The target is a chitin-binding type-4 domain-containing protein from Acidobacteriota.

Target sequence: MTNRITNLIHTSTMNTLRLALLSSLVIATPLFASGKHSGQGQDARAKTEQARLVQLVRNATKNYQDVSNLPPGYGPFLGCVSGPDHGAMGVHYVNGDLVGDGKIDVSQPEALIYETANGQTKLVGVEYIVDAATWLANNNNTPPVLEGQTFQLVGIPNRFNIPAPFFELHVWAWRHSPNGAFVDWNDHVTCEGQ

Starting minibinder sequence: MKTIQQKYGKMFGMLFAGQGAAYSKSSKPMSPEEKKLYEEAAEAKVKGDDKKLSESFKKIEQYLKDNGKTEQLKKLKKILED

Modelled complex:
Amino acid sequence: MTNRITNLIHTSTMNTLRLALLSSLVIATPLFASGKHSGQGQDARAKTEQARLVQLVRNATKNYQDVSNLPPGYGPFLGCVSGPDHGAMGVHYVNGDLVGDGKIDVSQPEALIYETANGQTKLVGVEYIVDAATWLANNNNTPPVLEGQTFQLVGIPNRFNIPAPFFELHVWAWRHSPNGAFVDWNDHVTCEGQ
Amino acid sequence: MKTIQQKYGKMFGMLFAGQGAAYSKSSKPMSPEEKKLYEEAAEAKVKGDDKKLSESFKKIEQYLKDNGKTEQLKKLKKILED
Repeated sequence: MTNRITNLIHTSTMNTLRLALLSSLVIATPLFASGKHSGQGQDARAKTEQARLVQLVRNATKNYQDVSNLPPGYGPFLGCVSGPDHGAMGVHYVNGDLVGDGKIDVSQPEALIYETANGQTKLVGVEYIVDAATWLANNNNTPPVLEGQTFQLVGIPNRFNIPAPFFELHVWAWRHSPNGAFVDWNDHVTCEGQ
Repeated sequence: MKTIQQKYGKMFGMLFAGQGAAYSKSSKPMSPEEKKLYEEAAEAKVKGDDKKLSESFKKIEQYLKDNGKTEQLKKLKKILED
């Protein structure tokens, strides 16, 4: 039952990726540049894009270090989420109006993520969230990309008990994540002081 | 005036306003019946079936009313009337 909706979203996304690849091939074919090895350039570009996104998020959220400074509309969702072997996600404070507007704006993350430990609450990262069906309908069936980072599709059923598929991207802009800046679980975040 | 497709997006956002708070002892988790109603709306949205989406909204409204979910009902009615 729930797999049907997730499969429909996945199939639609895969078809769009095939169309995007064909379009890129057509655009890129006029120039056969010989000589230069492209592998190092792609690695450096990927690292530059990752650093750029983290910096944009830091600039957009520097005023929200204290959770009391959040604008109206953000509220806690799910409590602190941890895995014994995977670090934690912290507490997501989610703005449902932003989630519902079908848009992704780097300066307006749908969720701000806080960790409470040793009596202190600290901003550790953000999450961007958009309804998968709404996004794909409005964006030519192309998944969201933010500064080179493609969002993950969360299907149904899911551990968040949300009964519709959505795209999301975590950005650990305020707590170094040894497994990467965009992973779901940050090994340096804990729920033990909750 | 918002389209029915925009109204679906706003209802989706409503689900993050504490509706799926599985870890909160002060709020009850969404019942299997309730989840199925939202899943039907999501399927209608994916398929672009505006009539079925409209029917799903009415079913969700009635469920929220019948089950005393007054805050969610108020939010949904506001969304649907915009």

All structures and binding effects described here were predicted by computation, and none was measured in a laboratory.

Design 1 made two substitutions in the binder, Y23A and K45A. Tyr23, in a loop, had rested against target Leu78, and Lys45, in helix 2, against target Ala133 and Thr134. Predicted affinity rose, and this became the best design so far. The binder shifted: Ala45 formed a backbone hydrogen bond to target Arg18, while binder Gln5 and Lys10 gained hydrogen bonds to target Thr134 and Gly100, respectively. Binder Glu43 lost its salt bridge to target Arg4. Trimming the long side chains may have let helix 1 settle closer.

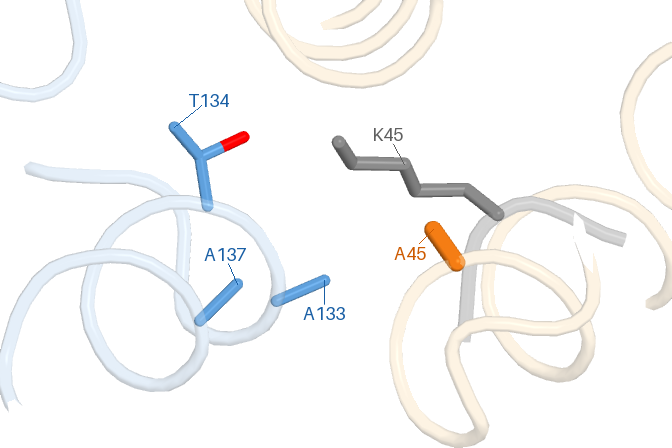
K45A is shown with target Ala133, Thr134 and Ala137, with the old side chain gray, the new one orange and target residues blue. Throughout, dashed lines are the polar contacts of just the one model drawn; the text counts only contacts that most of the models share.

Design 2 added Y8F and V46A to that sequence. Tyr8 had touched target Asp131 and Ala133, and Val46 had touched target Arg18 and Ala133. Predicted affinity held steady, so neither was kept. Phe8 still met Asp131, while Ala46 only grazed Ala133. The tyrosine hydroxyl and the valine's bulk apparently mattered little in this pose.

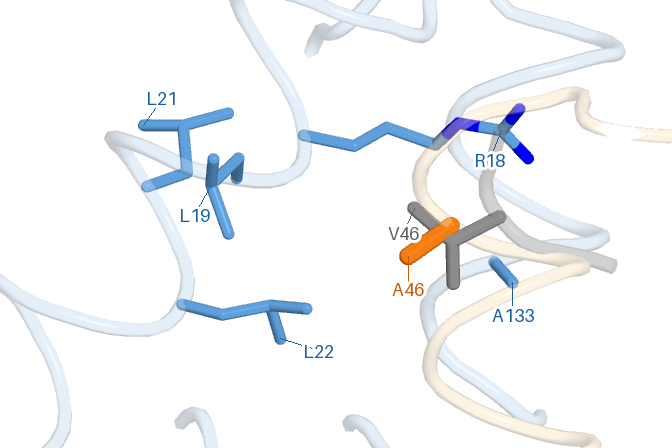
V46A is shown with target Arg18, Leu19, Leu21, Leu22 and Ala133.

Design 3 tried K10H and G20M on the best design so far. Lys10 had bonded to target Gly100 backbone to backbone, and Gly20 had brushed target Pro76, Phe77 and Leu78. There was no real change in predicted affinity. His10 kept the bond, which needs no particular side chain, and Met20 reached target Leu78 and Phe160. Binder Phe16 lost target Phe77, however, so one hydrophobic contact may have been traded for another.

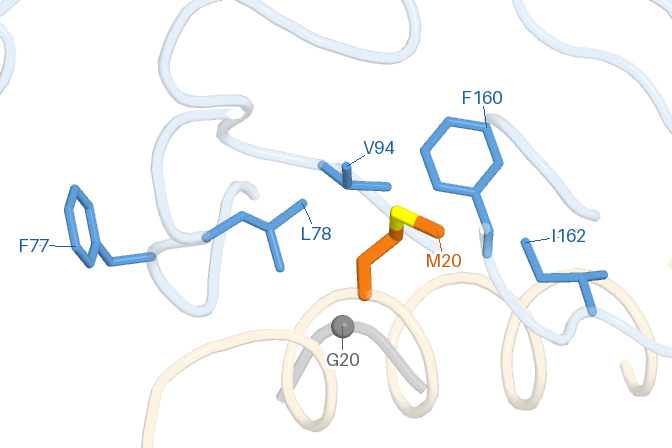
G20M is shown with target Phe77, Leu78, Val94, Phe160 and Ile162.

Design 4 combined Q5V and G9H in helix 1. Gln5 had hydrogen-bonded to target Thr134 and touched Ala137, while Gly9 lay lightly against target Gly100, Asp131 and Thr134. Predicted affinity fell. Val5 made no lasting contact, and His9 took over the bond to Thr134 while pressing on target Gly100 and Gly102. The binder moved, losing the hydrogen bonds from its Lys10 to target Gly100 and from its Lys35 to target Asn161. The ring may have been too bulky for so close an approach.

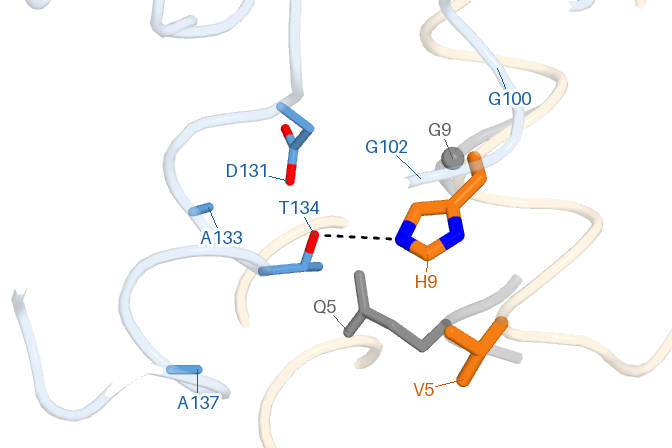
G9H and Q5V are shown with target Gly100, Gly102, Asp131, Ala133, Thr134 and Ala137.

In design 5 the substitutions were E43K and G48Q. Glu43 had no stable partner in the best design so far, and Gly48 only skimmed target Arg18. Predicted affinity stayed level. Lys43 found no partner either, which probably explains why reversing the charge mattered so little. Gln48 reached target Ala137, but binder Leu15 lost target Pro163.

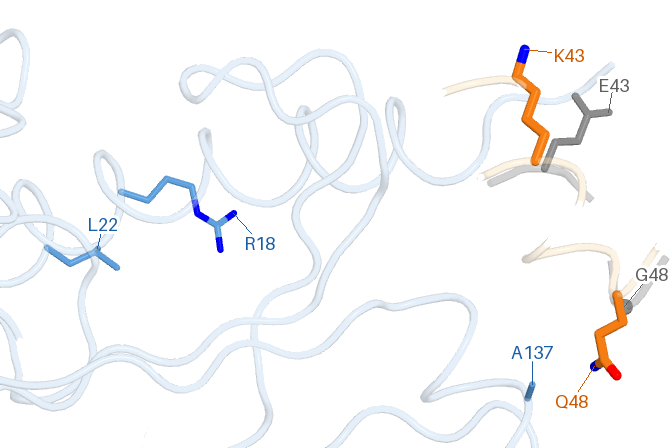
G48Q and E43K are shown with target Arg18, Leu22 and Ala137.

Design 6 introduced F12T and L15E. Phe12 had nestled among target Val99, Asp131, Ile162, Ala164 and Phe166, and Leu15 had leaned on target Pro163. The pair left predicted affinity about the same. Thr12 gave up the hydrophobic contacts but hydrogen-bonded to Asp131, and Glu15 still touched Pro163. The new bond may have offset some lost packing, though the contacts did not fully explain this tolerance.

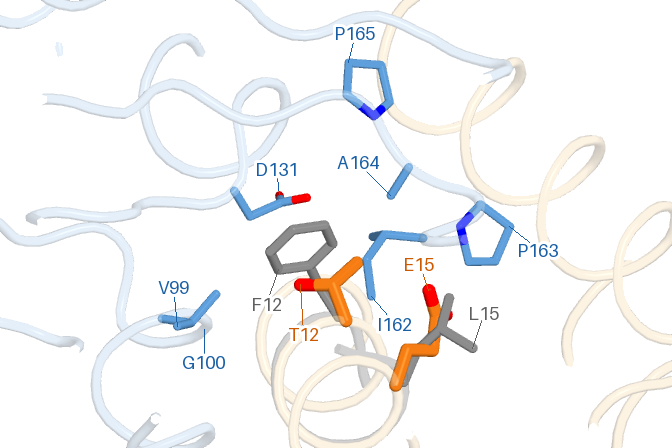
F12T and L15E are shown with target Val99, Gly100, Asp131, Ile162, Pro163, Ala164 and Pro165.

Design 7 paired Q5S with F16Y. Gln5 had bonded to target Thr134, and Phe16 had occupied a hydrophobic patch formed by target Phe77, Val94, Val99, Ile129, Ile162 and Phe166. Again, predicted affinity scarcely moved. Tyr16 preserved all those contacts, suggesting room for a hydroxyl on the ring. Ser5 merely brushed Thr134, so the glutamine's bond seemed dispensable.

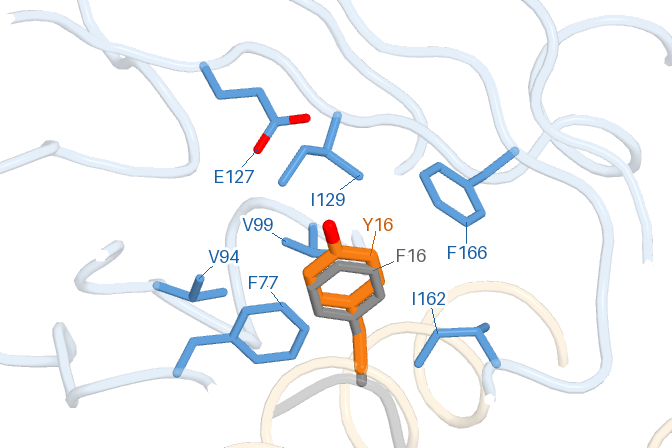
F16Y is shown with target Phe77, Val94, Val99, Glu127, Ile129, Ile162 and Phe166.

Design 8 carried G13L and Y38L. Gly13 had sat just against target Gly96, Val99 and Gly100, and Tyr38, in helix 2, had lain on target Pro163. Predicted affinity fell sharply, and no reliable bound arrangement emerged. Leucine may not have fitted where helix 1 passed the target's own helix, or the loss of an aromatic ring against proline may have been costly. The two effects could not be separated.

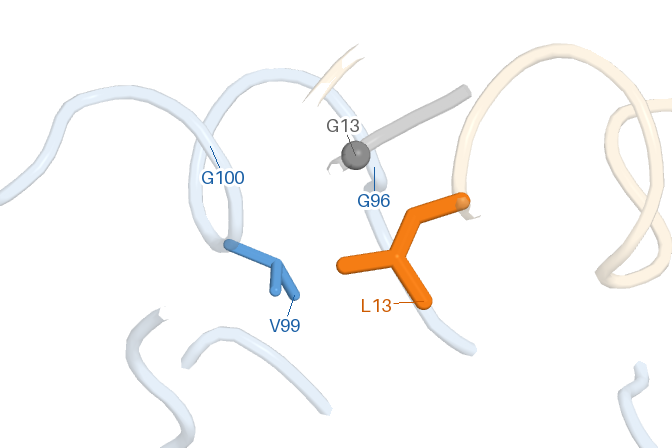
G13L is shown with target Gly96, Val99 and Gly100.

Design 9 brought together Q5A, G9S, M30I and A45Y. Gln5 and Gly9 had both been near target Thr134, Met30 had touched target Pro163, and Ala45 had bonded through its backbone to target Arg18. The result was a fall in predicted affinity. Ser9 bonded to the backbone of target Gly100, but Ala5 and Ile30 made only faint contacts. Tyr45 lay against target Arg4, Ala133 and Thr134, and the binder shifted, losing its Lys10 backbone bond. Restoring bulk at position 45 may have undone the fit reached in design 1.

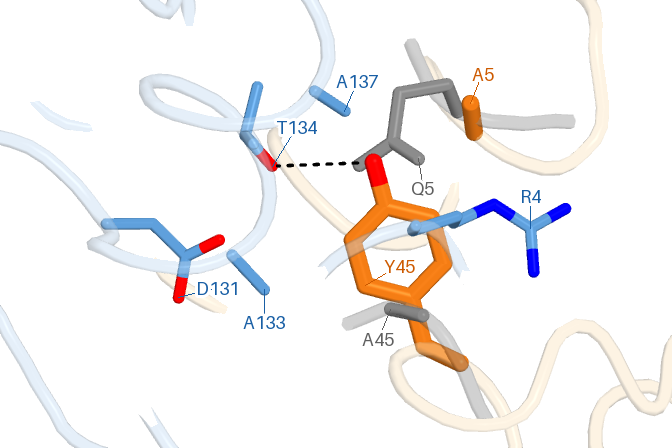
A45Y and Q5A are shown with target Arg4, Asp131, Ala133, Thr134 and Ala137.

Design 10 consisted of L15H, Y38Q, E39D and E43D. Leu15, Tyr38 and Glu39 had all touched target Pro163, Glu39 had also reached target Ile156, and Glu43 had been free. Predicted affinity fell a long way. His15 and Gln38 still met Pro163, but the shorter Asp39 lost it and hardly reached Ile156. The binder moved, and contacts along helix 1 were lost too. A more polar, less complete covering of the proline was a plausible cause.

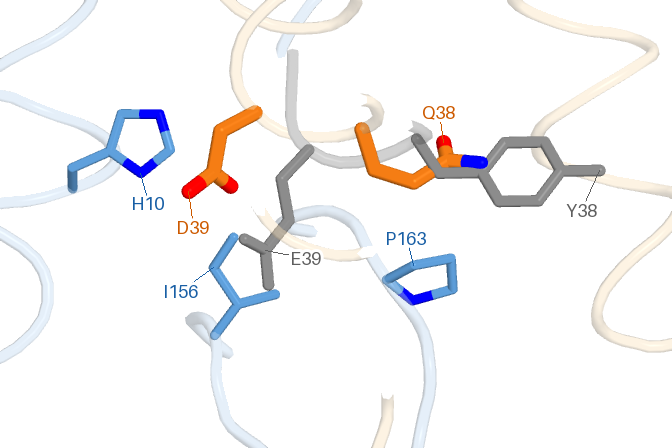
E39D and Y38Q are shown with target His10, Ile156 and Pro163.

Design 11 tested K10Y and Y38W. Lys10 had supplied the backbone bond to target Gly100, and Tyr38 had covered target Pro163. A steep fall in predicted affinity followed. Both contacts survived, and Tyr10 added target Asp101, but the binder shifted and its Glu39 lost target Ile156. Since histidine had been tolerated at position 10 with similar contacts, the larger ring at 38 was the likelier cause, though this remained an inference.

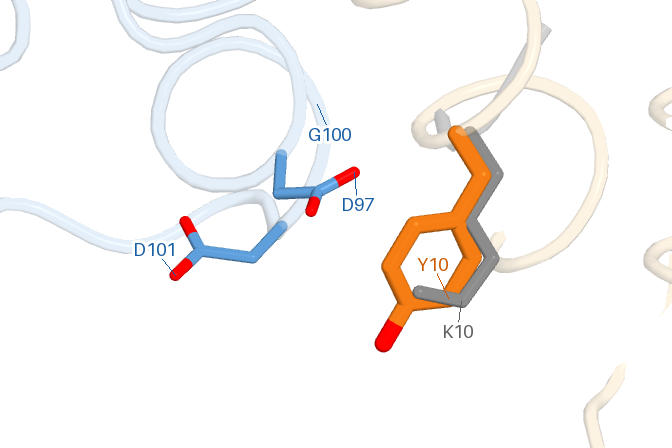
K10Y is shown with target Asp97, Gly100 and Asp101.

Design 12 made the substitutions Q5A, G13A, E43D and V46R. Gln5 had bonded to target Thr134, Gly13 had skimmed target Gly96, Val99 and Gly100, Glu43 had lacked a partner, and Val46 had touched target Arg18 and Ala133. Predicted affinity was essentially unchanged. Ala13 kept the same light contacts, so a methyl group seemed to fit there. Arg46 lay along target Ala133 and Leu136. The tolerance of Q5A and E43D here suggested that other substitutions had driven the falls in designs 9 and 10.

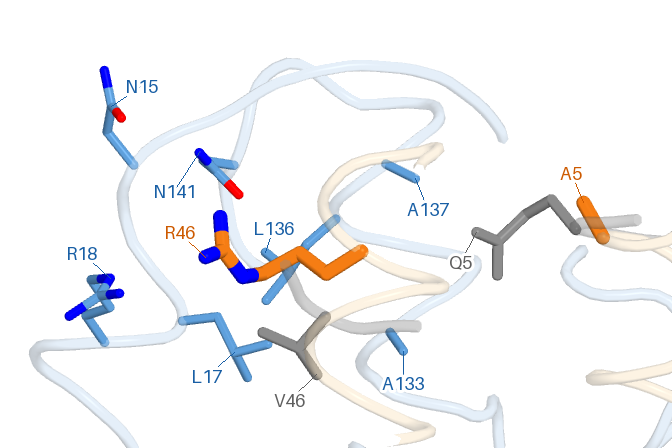
V46R and Q5A are shown with target Asn15, Leu17, Arg18, Ala133, Leu136, Ala137 and Asn141.

Design 13 combined F16I, Q19M, E39I and V46A. Phe16 had filled the hydrophobic patch, and Gln19 had touched target Ile162 and bonded to the backbone of Asn161. Glu39 had spanned target Ile156 and Pro163, and Val46 had met target Arg18 and Ala133. Predicted affinity neither rose nor fell appreciably. Ile16 retained only target Phe77 and Ile162, Met19 stayed on Ile162, and Ala46 made little contact. Ile39 kept both partners, suggesting that reach mattered more than charge there. Added hydrophobic surface may have compensated for the missing ring.

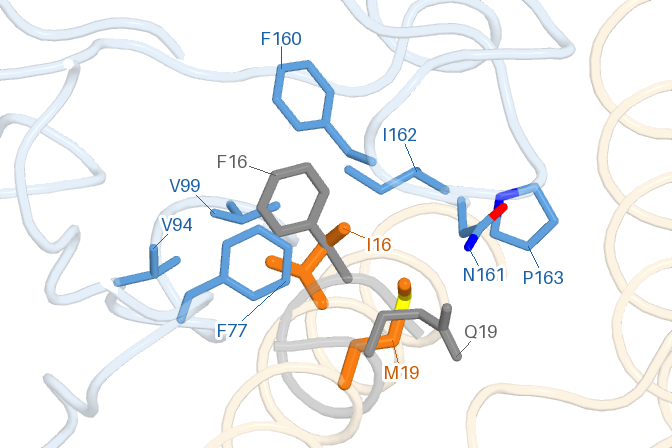
F16I and Q19M are shown with target Phe77, Val94, Val99, Phe160, Asn161, Ile162 and Pro163.

Design 14 joined F16L to A42R. Phe16 had contacted the whole hydrophobic patch, and Ala42 had sat against target Ala164. This time predicted affinity fell. Leu16 lost target Val94, Ile162 and Phe166, while Arg42 bonded to the backbone of target Pro163 and reached Pro165. Binder Gln5 and Tyr8 lost their hold on target Thr134 and Asp131. Because isoleucine had been tolerated at 16 with even less contact, crowding by the arginine may have contributed.

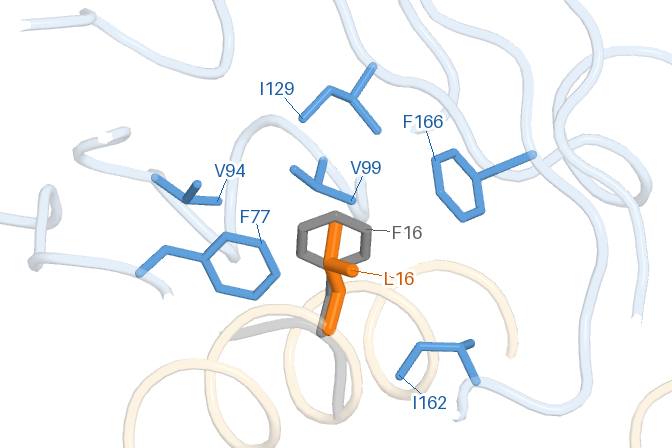
F16L is shown with target Phe77, Val94, Val99, Ile129, Ile162 and Phe166.

Design 15 introduced G9S, Q19M, P32D and K36E. Gly9 had grazed target Gly100, Asp131 and Thr134, Gln19 had met target Asn161 and Ile162, and neither Pro32 nor Lys36 had a steady partner. Predicted affinity rose, making this the best design so far. Ser9 hydrogen-bonded to the backbones of target Gly100 and Gly102, and Met19 spread across target Asn161, Ile162 and Pro163. Binder Glu43 regained its salt bridge to target Arg4, while Asp32 and Glu36 stayed clear of the target. G9S and Q19M had each appeared earlier without a gain, so the benefit probably depended on the combination.

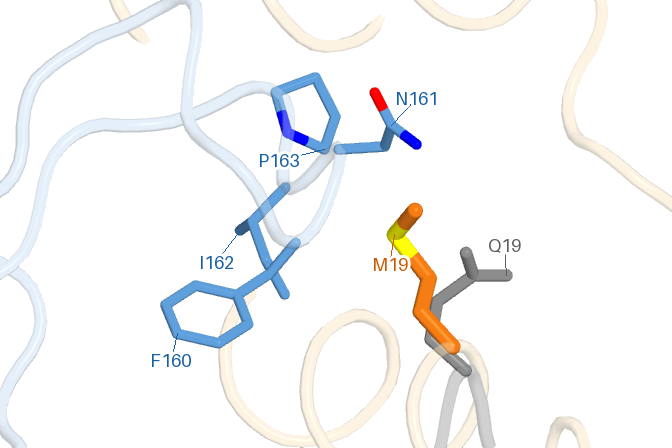
Q19M is shown with target Phe160, Asn161, Ile162 and Pro163.

Design 16 applied Q5E, F12Y, F16V and K47A to this new sequence. Gln5 had bonded to target Thr134, Phe12 and Phe16 had shared the surface around target Val99 and Phe166, and Lys47 had touched target Leu8. Predicted affinity fell heavily, and the binder could not be placed with confidence. Altering both phenylalanines may have disrupted the hydrophobic center, and Glu5 may have been repelled by nearby target Asp131, but no single cause could be isolated.

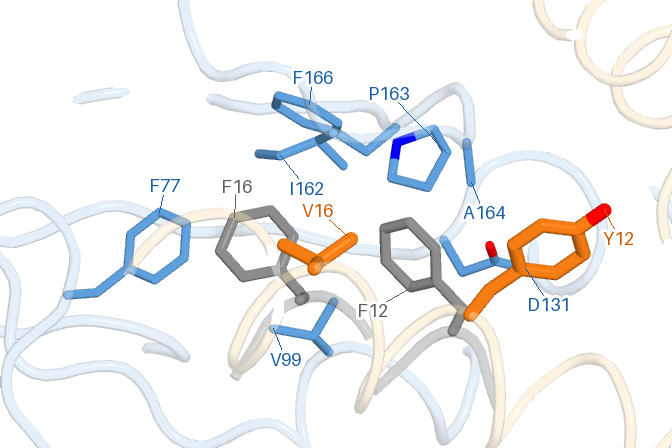
F12Y and F16V are shown with target Phe77, Val99, Asp131, Ile162, Pro163, Ala164 and Phe166.

Design 15 was the best overall, with higher predicted affinity than the start and a confidently modelled interface. It carried Y23A and K45A together with G9S, Q19M, P32D and K36E.

Its sequence: MKTIQQKYSKMFGMLFAGMGAAASKSSKPMSDEEKELYEEAAEAAVKGDDKKLSESFKKIEQYLKDNGKTEQLKKLKKILED

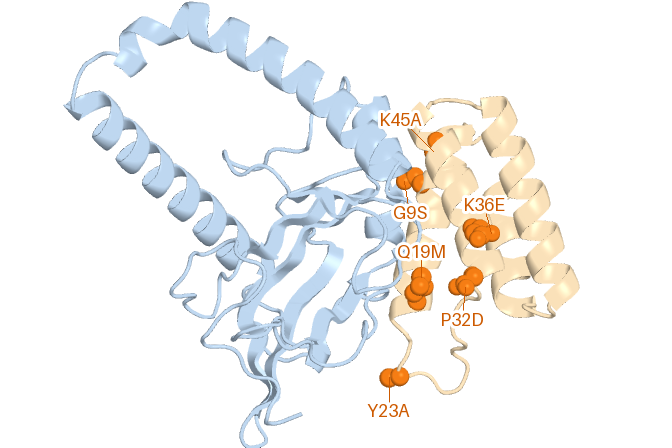
The whole final complex is shown with the target pale blue, the binder pale orange and the side chains that differ from the start as orange spheres.

The predictions favored a binder that covered two neighboring surfaces. On the hydrophobic patch around target Phe77, Val99, Ile129 and Phe166, phenylalanine or tyrosine at binder position 16 gave the fullest contact, with Phe12 alongside, although Ile16 and Thr12 were each tolerated in one combination. Around target Pro163, the favored binder residues were Tyr38, Met19 and a side chain at 39 able to reach target Ile156 as well. Every design that replaced Tyr38 lost much predicted affinity, though each also carried another substitution.

Where the helices approached the target closely, the predictions favored small binder residues: serine at 9 to bond with the target backbone, glycine or alanine at 13, and alanine at 42 and 45. Bulky replacements at these positions appeared only in designs with lower predicted affinity and seemed best avoided, as did changing both phenylalanines at once. Binder positions 43 and 46 accepted varied side chains, and extra contacts offered little predicted benefit when they displaced those already in place.